# Nanobody recognition of a Bradyrhizobium HEAT repeat domain-containing protein

Target: MGKLNDADERVRCSALHTLACDRCKEGACKPEEGEVLPKAIRLLARDPDAHVRAMAIEVVGQFVHTNALAAAAVSAAQQDDENSTVRKKAGWYVPGGPIYRRTKPRLGTIGAEQSR

Starting nanobody (both chains numbered sequentially): QVQLQESGGGLVQAGGSLTLSCAVSGLEFEYYSFGWFRQAPGKEREFVAAIRAFGDTTYYTDSVKGRFTISRDNAKNTVFLQMNSLKPEDTAVYYCAARVFGRSRRRMRESSVQYWGQGTQVTVSS

Predicted complex (target, then binder):
């Protein structure tokens, strides 16, 4: 978490990569949404380095099905980021995007509240 | 639930000043860009000013540059519009607007706004 504020963009990017890793999320290093998501959104919105912003999308994107702010932040990045690679990656995590569809909650959850 | 509540509107003589406030609740304030839009009778709603999430970067429409100042107070979850040297042409309903962050160094687009206030009337008399 403190490495997300490092002056070196490579340190900030590496810290985000660790937080985005699915294997770490299953273990003791899995960070809480309340601590991780706000900082990742801040990096996505503010970081001058496009690689850092692209990695922030990987963290924020883990919450797009369960957190309205995360979904909105990725959608805004797709529409507004000055870097075309960041816009393209954000598009993977918005509705209709390949990662969004691949990570959608299971049918059991859907069947309880969706008759369409 | 998100609420944006404007206040501070009223009647003022040309050359006068007003400060509009927008009290914001139900969202993580620091992650949002905020703006002011206005709608004069019989006209389309137009952009006035914006302030970006995570900082003090601001943008103004040309007709208010040098007269209006947008600001935000993260501790009070409040957005302000200081309006000086008011003109009759500034008469309108003023709306507070919010969108999650934003990197554009341009004016806030109306189509990107996620939440709107109810509006407050500003009337500038000659």
């Amino acid at each position: 978490m403190g490495k997300l504020n490092d002056a070196d963009e490579r340190v900030r990017c590496s810290a985000l990569h660790t937080l985005a890793c699915d294997r770490c999320k299953e273990g003791a290093c899995k960070p809480e949404e309340g601590e991780v998501l706000p900082k990742a959104i801040r990096l996505l919105a503010r970081d001058p380095d496009a690689h850092v912003r692209a990695m922030a999308i990987e963290v924020v994107g883990q919450f797009v099905h369960t957190n309205a702010l995360a979904a909105a932040a990725v959608s805004a990045a797709q529409q507004d980021d000055e870097n075309s690679t960041v816009r393209k990656k954000a598009g993977w995590y918005v509705p209709g995007g390949p990662i969004y569809r691949r990570t959608k909650p299971r049918l059991g959850t859907i069947g309880a509240e969706q008759s369409r | 639930q998100v609420q944006l509540q404007e206040s501070g509107g009223g009647l003022v003589q040309a050359g006068g000043s007003l400060t509009l406030s927008c009290a914001v609740s139900g969202l993580e304030f620091e992650y949002y860009s905020f703006g002011w839009f206005r709608q004069a009778p019989g006209k389309e709603r137009e952009f006035v000013a914006a302030i970006r999430a995570f900082g003090d970067t601001t943008y103004y429409t040309d007709s208010v540059k040098g007269r209006f100042t947008i600001s935000r107070d993260n501790a009070k979850n409040t957005v302000f519009l200081q309006m000086n040297s008011l003109k009759p042409e500034d008469t309108a309903v003023y709306y507070c607007a919010a969108r999650v962050f934003g990197r554009s160094r341009r004016r806030m687009r109306e189509s990107s706004v996620q939440y709107w206030g109810q509006g407050t009337q500003v009337t500038v008399s000659s």

All structures and binding effects described here come from computational prediction, not from measurement.

## 1. Phe54→Tyr

The nanobody's Phe54, in CDR2, lies against target Arg42, Ala45 and Arg46 and makes a backbone hydrogen bond with Arg46. With tyrosine here, predicted affinity is essentially unchanged, so the starting design remains the parent, the design to which edits are made.

Tyr54 covers the same residues, although the hydrogen bond disappears, as does a salt bridge from nanobody Glu30 to target Arg42. Keeping a ring may matter more than keeping either bond.

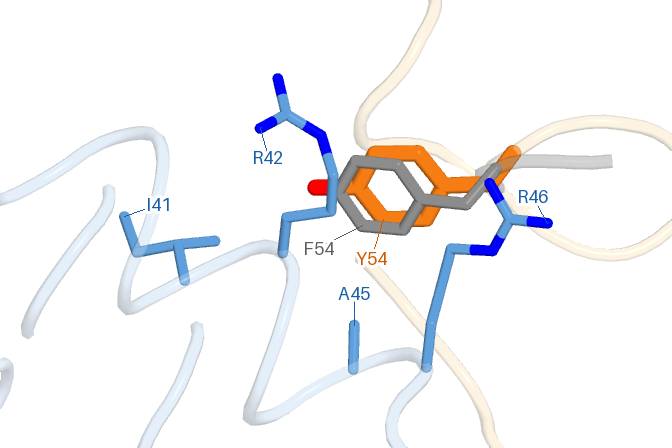
Phe54→Tyr, with the old side chain gray, the new one orange, and target Ile41, Arg42, Ala45 and Arg46 blue. Here and below, any dashes link polar atoms that lie close in one sampled model; the text follows the consensus of the predictions, so the two can differ.

## 2. Phe54→Ile, Arg99→His, Ser104→Thr

This variant replaces the same CDR2 ring and two CDR3 residues: Arg99, which forms a salt bridge with target Asp80, and Ser104, which grazes it. The combination is predicted to diminish binding.

No reliable bound structure emerges. Histidine is shorter than arginine and mostly uncharged, so it would be a weak partner for Asp80, but any of the edits could contribute.

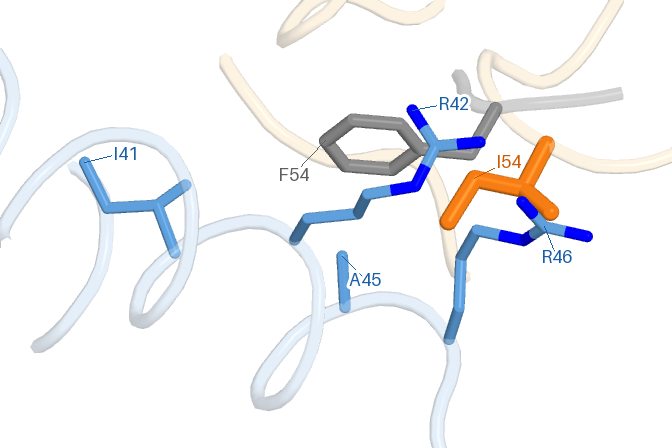
Phe54→Ile, overlaid on the parent's pose, near target Arg42, Ala45 and Arg46.

## 3. Tyr31→Lys, Val100→Ile, Phe101→Val

Nanobody Tyr31, in CDR1, touches target Pro38, Ile41 and Leu69. In CDR3, Val100 meets target Leu69, Ala72 and Ala73, while Phe101 meets Leu44, Ala45, Ala73, Ala76 and Ala77. The variant is far inferior by the score.

Its placement is uncertain. A lysine charge on a nonpolar patch is a plausible liability, though its effect cannot be separated from the reshaping of CDR3.

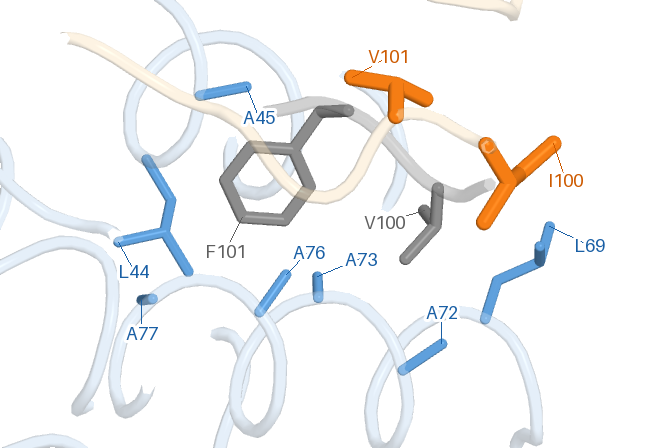
Phe101→Val and Val100→Ile, with target Leu44, Ala45, Leu69, Ala72, Ala73 and Ala76.

## 4. Phe101→Leu, Gly102→Ser, Arg109→Ser

In the parent's CDR3, Phe101 rests on the target's alanine-rich helical surface, Gly102 skims target Asp80, and Arg109 forms a salt bridge with that aspartate. Predicted affinity stays about level, and the parent is retained.

Leu101 touches target Ile41 and Ala73, and neither serine finds a lasting contact. The ring at 101 and the bridge from 109 thus appear dispensable, at least in this combination.

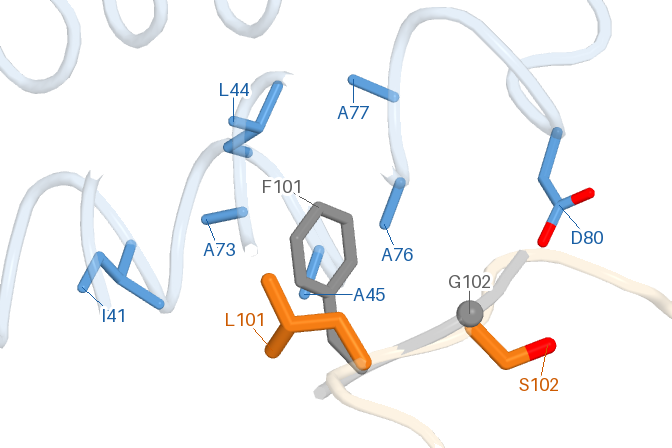
Phe101→Leu and Gly102→Ser, with target Ile41, Leu44, Ala73, Ala76 and Asp80.

## 5. Arg99→Tyr

Here the only edit is to nanobody Arg99, a salt-bridge partner of target Asp80. The change is computed to be strongly unfavorable.

The complex cannot be modelled with confidence. Tyrosine can donate a hydrogen bond but offers no positive charge, which suggests that this ion pair is important even with nanobody Arg109 still present.

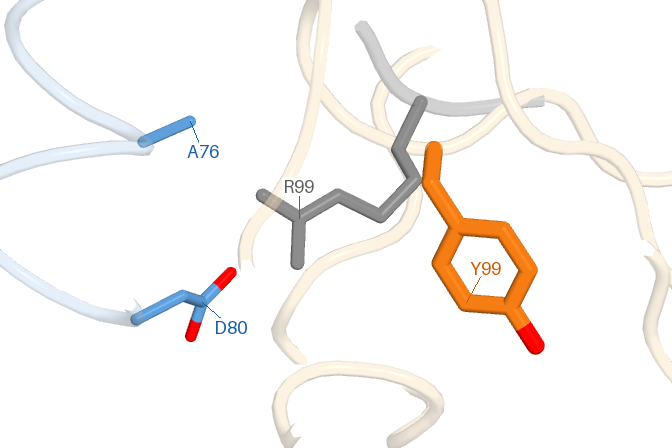
Arg99→Tyr, overlaid on the parent's pose, beside target Ala76 and Asp80.

## 6. Val100→Trp

The nanobody's Val100 sits against Leu69, Ala72 and Ala73 on a target helix. Tryptophan in its place is expected to hurt badly.

No dependable pose is found. The surface suits a nonpolar residue, but there is probably too little room for an indole ring between the loop and the helix.

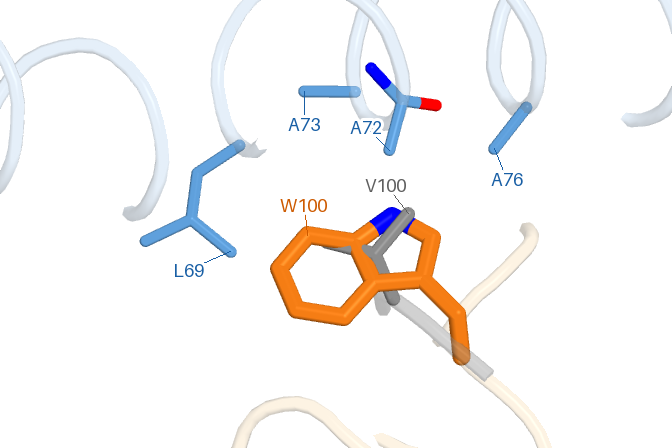
Val100→Trp, with target Leu69, Ala72, Ala73 and Ala76.

## 7. Phe54→Lys

Lysine replaces the nanobody ring that covers target Arg42, Ala45 and Arg46. Predicted affinity is much lower.

The binding mode is left unresolved. The edit likely carries a double cost, removing a flat packing surface and bringing a positive charge toward the target's arginines.

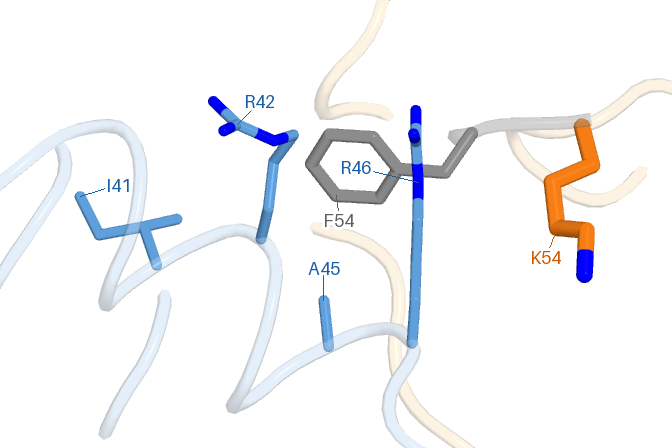
Phe54→Lys, with target Ile41, Arg42, Ala45 and Arg46.

## 8. Phe101→Lys

The parent's Phe101 is surrounded by target Leu44, Ala45, Ala73, Ala76 and Ala77. Lysine is predicted to diminish binding sharply.

The variant has no well-defined pose. Since leucine is tolerated in variant 4, the likelier problem is the charge, which these nonpolar neighbors cannot compensate for the loss of surrounding water.

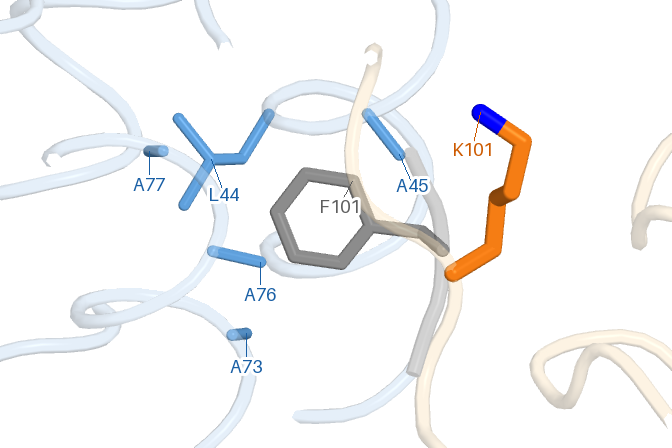
Phe101→Lys, with target Leu44, Ala45, Ala73, Ala76 and Ala77.

## 9. Glu30→Asp, Arg99→Leu, Ser104→Asp

Nanobody Glu30 pairs with target Arg42, while Arg99 pairs with target Asp80 and Ser104 brushes it. Together, the edits are computed to be highly unfavorable.

The prediction settles on no trustworthy arrangement. Removing a positive charge near Asp80 and adding a negative one could turn attraction into repulsion, although the shorter acid at 30 may also contribute.

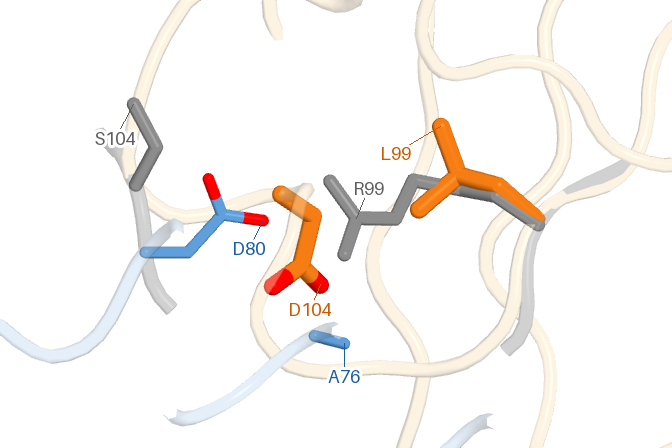
Ser104→Asp and Arg99→Leu, overlaid on the parent's pose, near target Ala76 and Asp80.

## 10. Phe54→Gly

This edit strips away the nanobody side chain that leans on target Arg42, Ala45 and Arg46. The variant is inferior by the score.

Its position on the target is uncertain. Glycine can still make backbone hydrogen bonds, so lost ring packing is the probable cause, perhaps along with a looser CDR2.

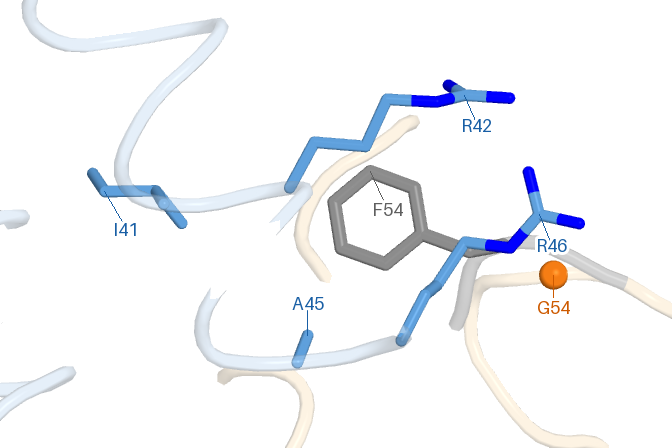
Phe54→Gly, overlaid on the parent's pose, near target Arg42, Ala45 and Arg46.

## 11. Phe54→Val

A small, branched hydrocarbon replaces nanobody Phe54 on the same patch of target arginines and alanine. Valine is expected to hurt binding.

Again the pose is unreliable. Nonpolar character alone seems insufficient, as valine lacks the reach and broad face with which a ring lies along arginine side chains.

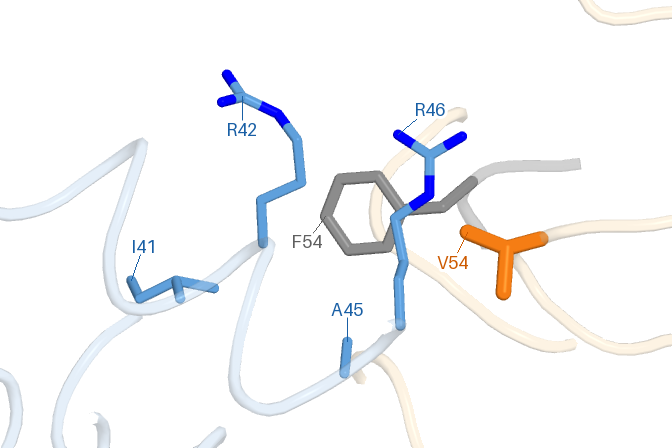
Phe54→Val, with target Ile41, Arg42, Ala45 and Arg46.

## 12. Phe54→Gln

Glutamine puts a neutral, polar side chain where the parent's ring meets target Arg42, Ala45 and Arg46. Predicted affinity is lower.

No convincing complex results. An amide could accept hydrogen bonds from arginine, but that apparently does not replace aromatic packing. Of the substitutes tried here, only tyrosine matches the parent.

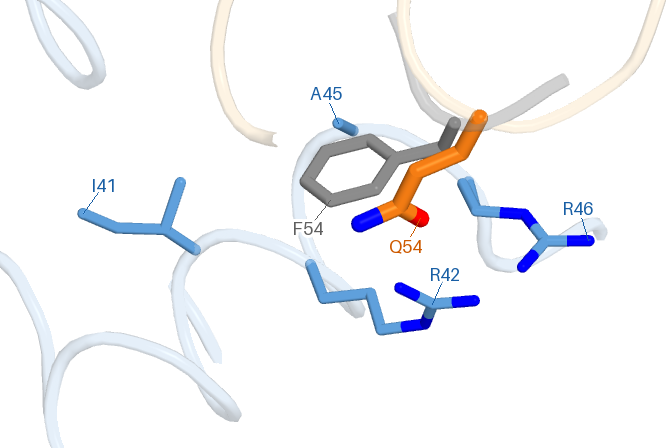
Phe54→Gln, overlaid on the parent's pose, near target Arg42, Ala45 and Arg46.

## 13. Tyr31→Phe, Tyr32→Phe, Gly102→Ala

In the nanobody, Tyr31 contacts target Pro38, Ile41 and Leu69, Tyr32 also contacts Leu69, and Gly102 only just reaches target Asp80. These edits are predicted to boost binding, and the variant becomes the parent.

Phe31 keeps the old contacts and adds target Arg42, Phe32 stays on Leu69, and Ala102 settles against target Ala76. Shedding hydroxyls may suit the nonpolar patch, and the new methyl may add packing or steady CDR3. No single edit can be credited.

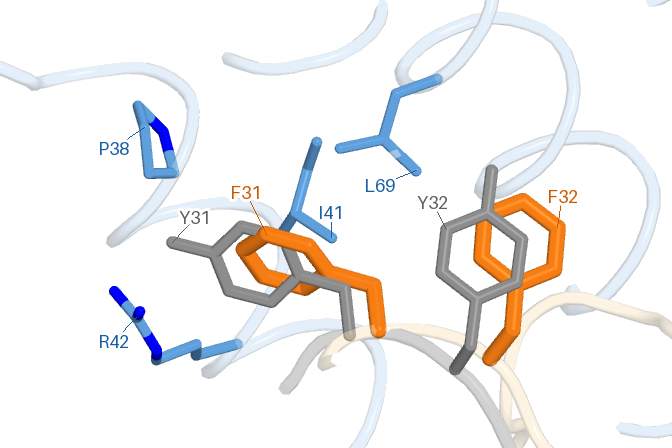
Tyr31→Phe and Tyr32→Phe, with target Pro38, Ile41, Arg42 and Leu69.

## 14. Phe101→Ala

In the new parent, Phe101 is modelled against target Ala45 and Arg46, no longer among its earlier set of neighbors. Trimming it to alanine is computed to be favorable, and the edit is carried forward.

Ala101 makes only glancing contact with target Ala45 and Ala76, while nanobody Phe54 regains its backbone hydrogen bond with target Arg46. The large ring may have been keeping neighboring residues from seating well.

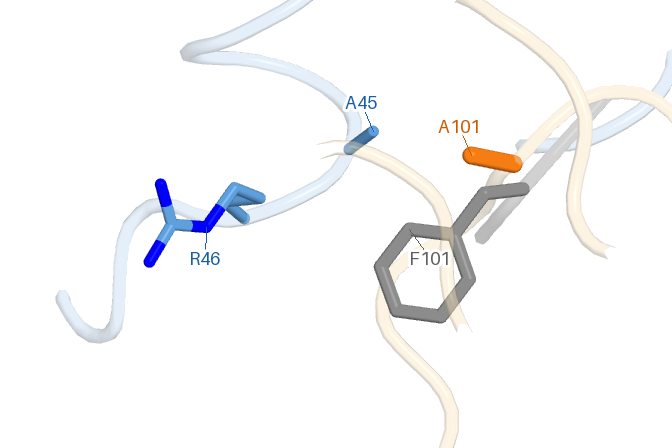
Phe101→Ala, with target Ala45 and Arg46.

## 15. Phe31→Thr, Val100→Ile, Arg109→Ala

The parent's Phe31 spans target Pro38, Ile41 and Leu69, its Val100 touches Ala72, Ala73 and Ala76, and its Arg109 pairs with Asp80. The variant is markedly inferior by the score.

Thr31 retains only target Pro38, which nanobody Glu28 now also touches. Ile100 meets target Ile41, Ala72 and Ala73, Ala109 has no stable contact, and nanobody Arg99 stops packing against Asp80. Lost coverage at 31, extra bulk at 100 and the missing salt bridge could each play a part.

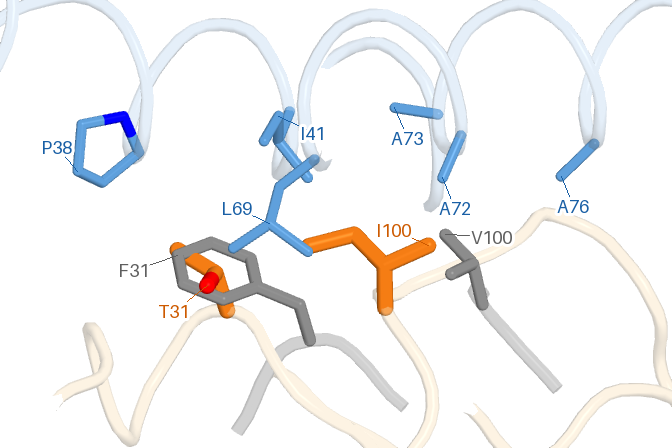
Val100→Ile and Phe31→Thr, with target Pro38, Ile41, Leu69, Ala72 and Ala73.

## 16. Arg103→Ala

Nanobody Arg103, in CDR3, makes backbone-to-backbone hydrogen bonds with target Ala45 and Glu82. It also bonds to the backbone of Arg46, forms a salt bridge with Glu82, and packs among Arg46, Pro48, Glu82 and the like-charged Arg53. Alanine leaves predicted affinity about the same, so the parent keeps its arginine.

Ala103 preserves the bonds between backbones and still touches Arg53. The main chain may do most of the work, with the arginine's attractions offset by repulsion from Arg53.

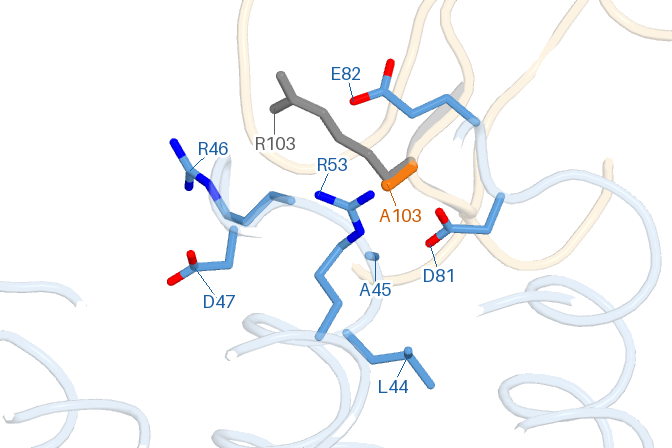
Arg103→Ala, with target Ala45, Arg46, Arg53 and Glu82.

## 17. Arg99→Tyr

This edit is now made in a parent whose Arg99 both packs against target Asp80 and forms a salt bridge with it. It is expected to hurt severely.

As in variant 5, no credible pose is obtained. The apparent need for arginine here survives the remodelling of nearby residues.

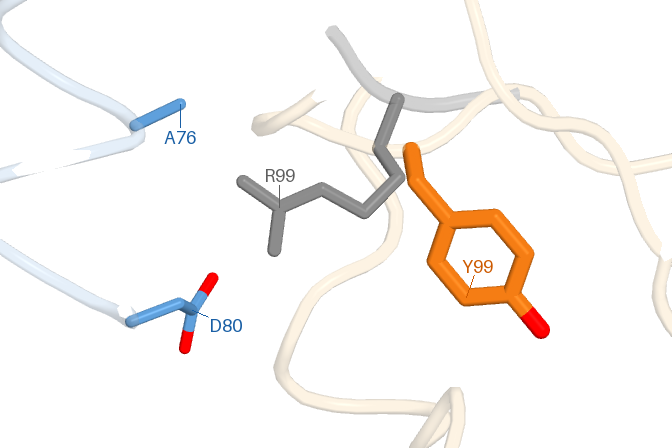
Arg99→Tyr, overlaid on the current parent's pose, beside target Ala76 and Asp80.

## 18. Val100→Ala

The parent's Val100 presses on target Ala72, Ala73 and Ala76. With alanine, predicted affinity is much higher, and the edit is kept.

Ala100 touches only Ala72, but nanobody Arg99 now packs on target Ala76, and nanobody Ser112 meets target Gln79 and hydrogen-bonds to Asp80. A smaller residue probably lets CDR3 lie closer to the helix, consistent with the poor predictions for tryptophan and both isoleucine-containing variants.

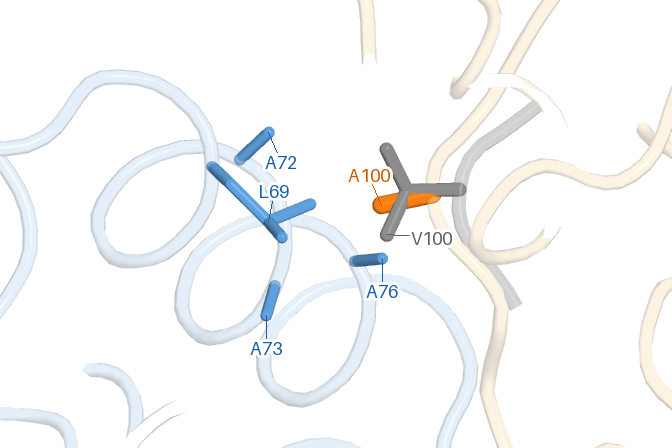
Val100→Ala, with target Leu69, Ala72, Ala73 and Ala76.

## The resulting design

Variant 18 is the best overall, with a confidently modelled interface and far stronger predicted binding than the start. It carries Tyr31→Phe, Tyr32→Phe, Val100→Ala, Phe101→Ala and Gly102→Ala.

Final nanobody: QVQLQESGGGLVQAGGSLTLSCAVSGLEFEFFSFGWFRQAPGKEREFVAAIRAFGDTTYYTDSVKGRFTISRDNAKNTVFLQMNSLKPEDTAVYYCAARAAARSRRRMRESSVQYWGQGTQVTVSS

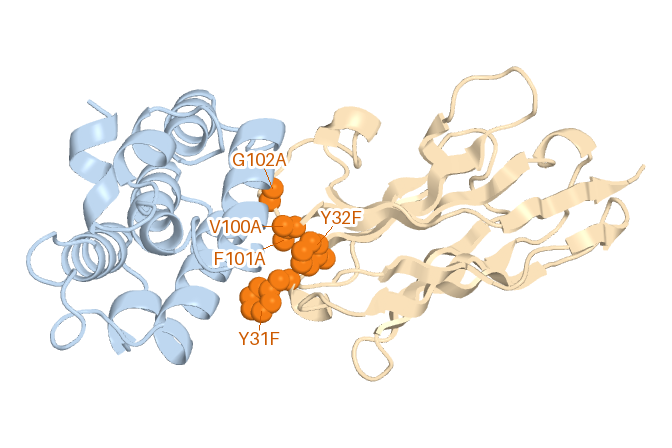
The whole final complex, with the target pale blue, the nanobody pale orange, and side chains that differ from the start as orange spheres.

## What the target wants from a binder

The predictions favor aromatic rings in CDR1 and CDR2. Nanobody Phe31 covers target Pro38, Ile41 and Leu69, and Phe32 covers Leu69 and Ala72, although their benefit is seen only together with Ala102. Position 54 is best served by phenylalanine or tyrosine against target Arg42, Ala45 and Arg46.

In CDR3, they favor alanines at 100 to 102, facing the target's alanine-rich helices, and arginine at 99 to pair with target Asp80. Nanobody Arg109 and Ser112 also engage Asp80, though Arg109 seems less critical than Arg99. Position 103 appears to contribute mainly through its backbone.

The changes to avoid, by these predictions, are losing the ring at 54, replacing Arg99, enlarging position 100, and placing lysine at 54 or 101. At the center of this interface, a close fit appears to be worth more than a large side chain with many contacts.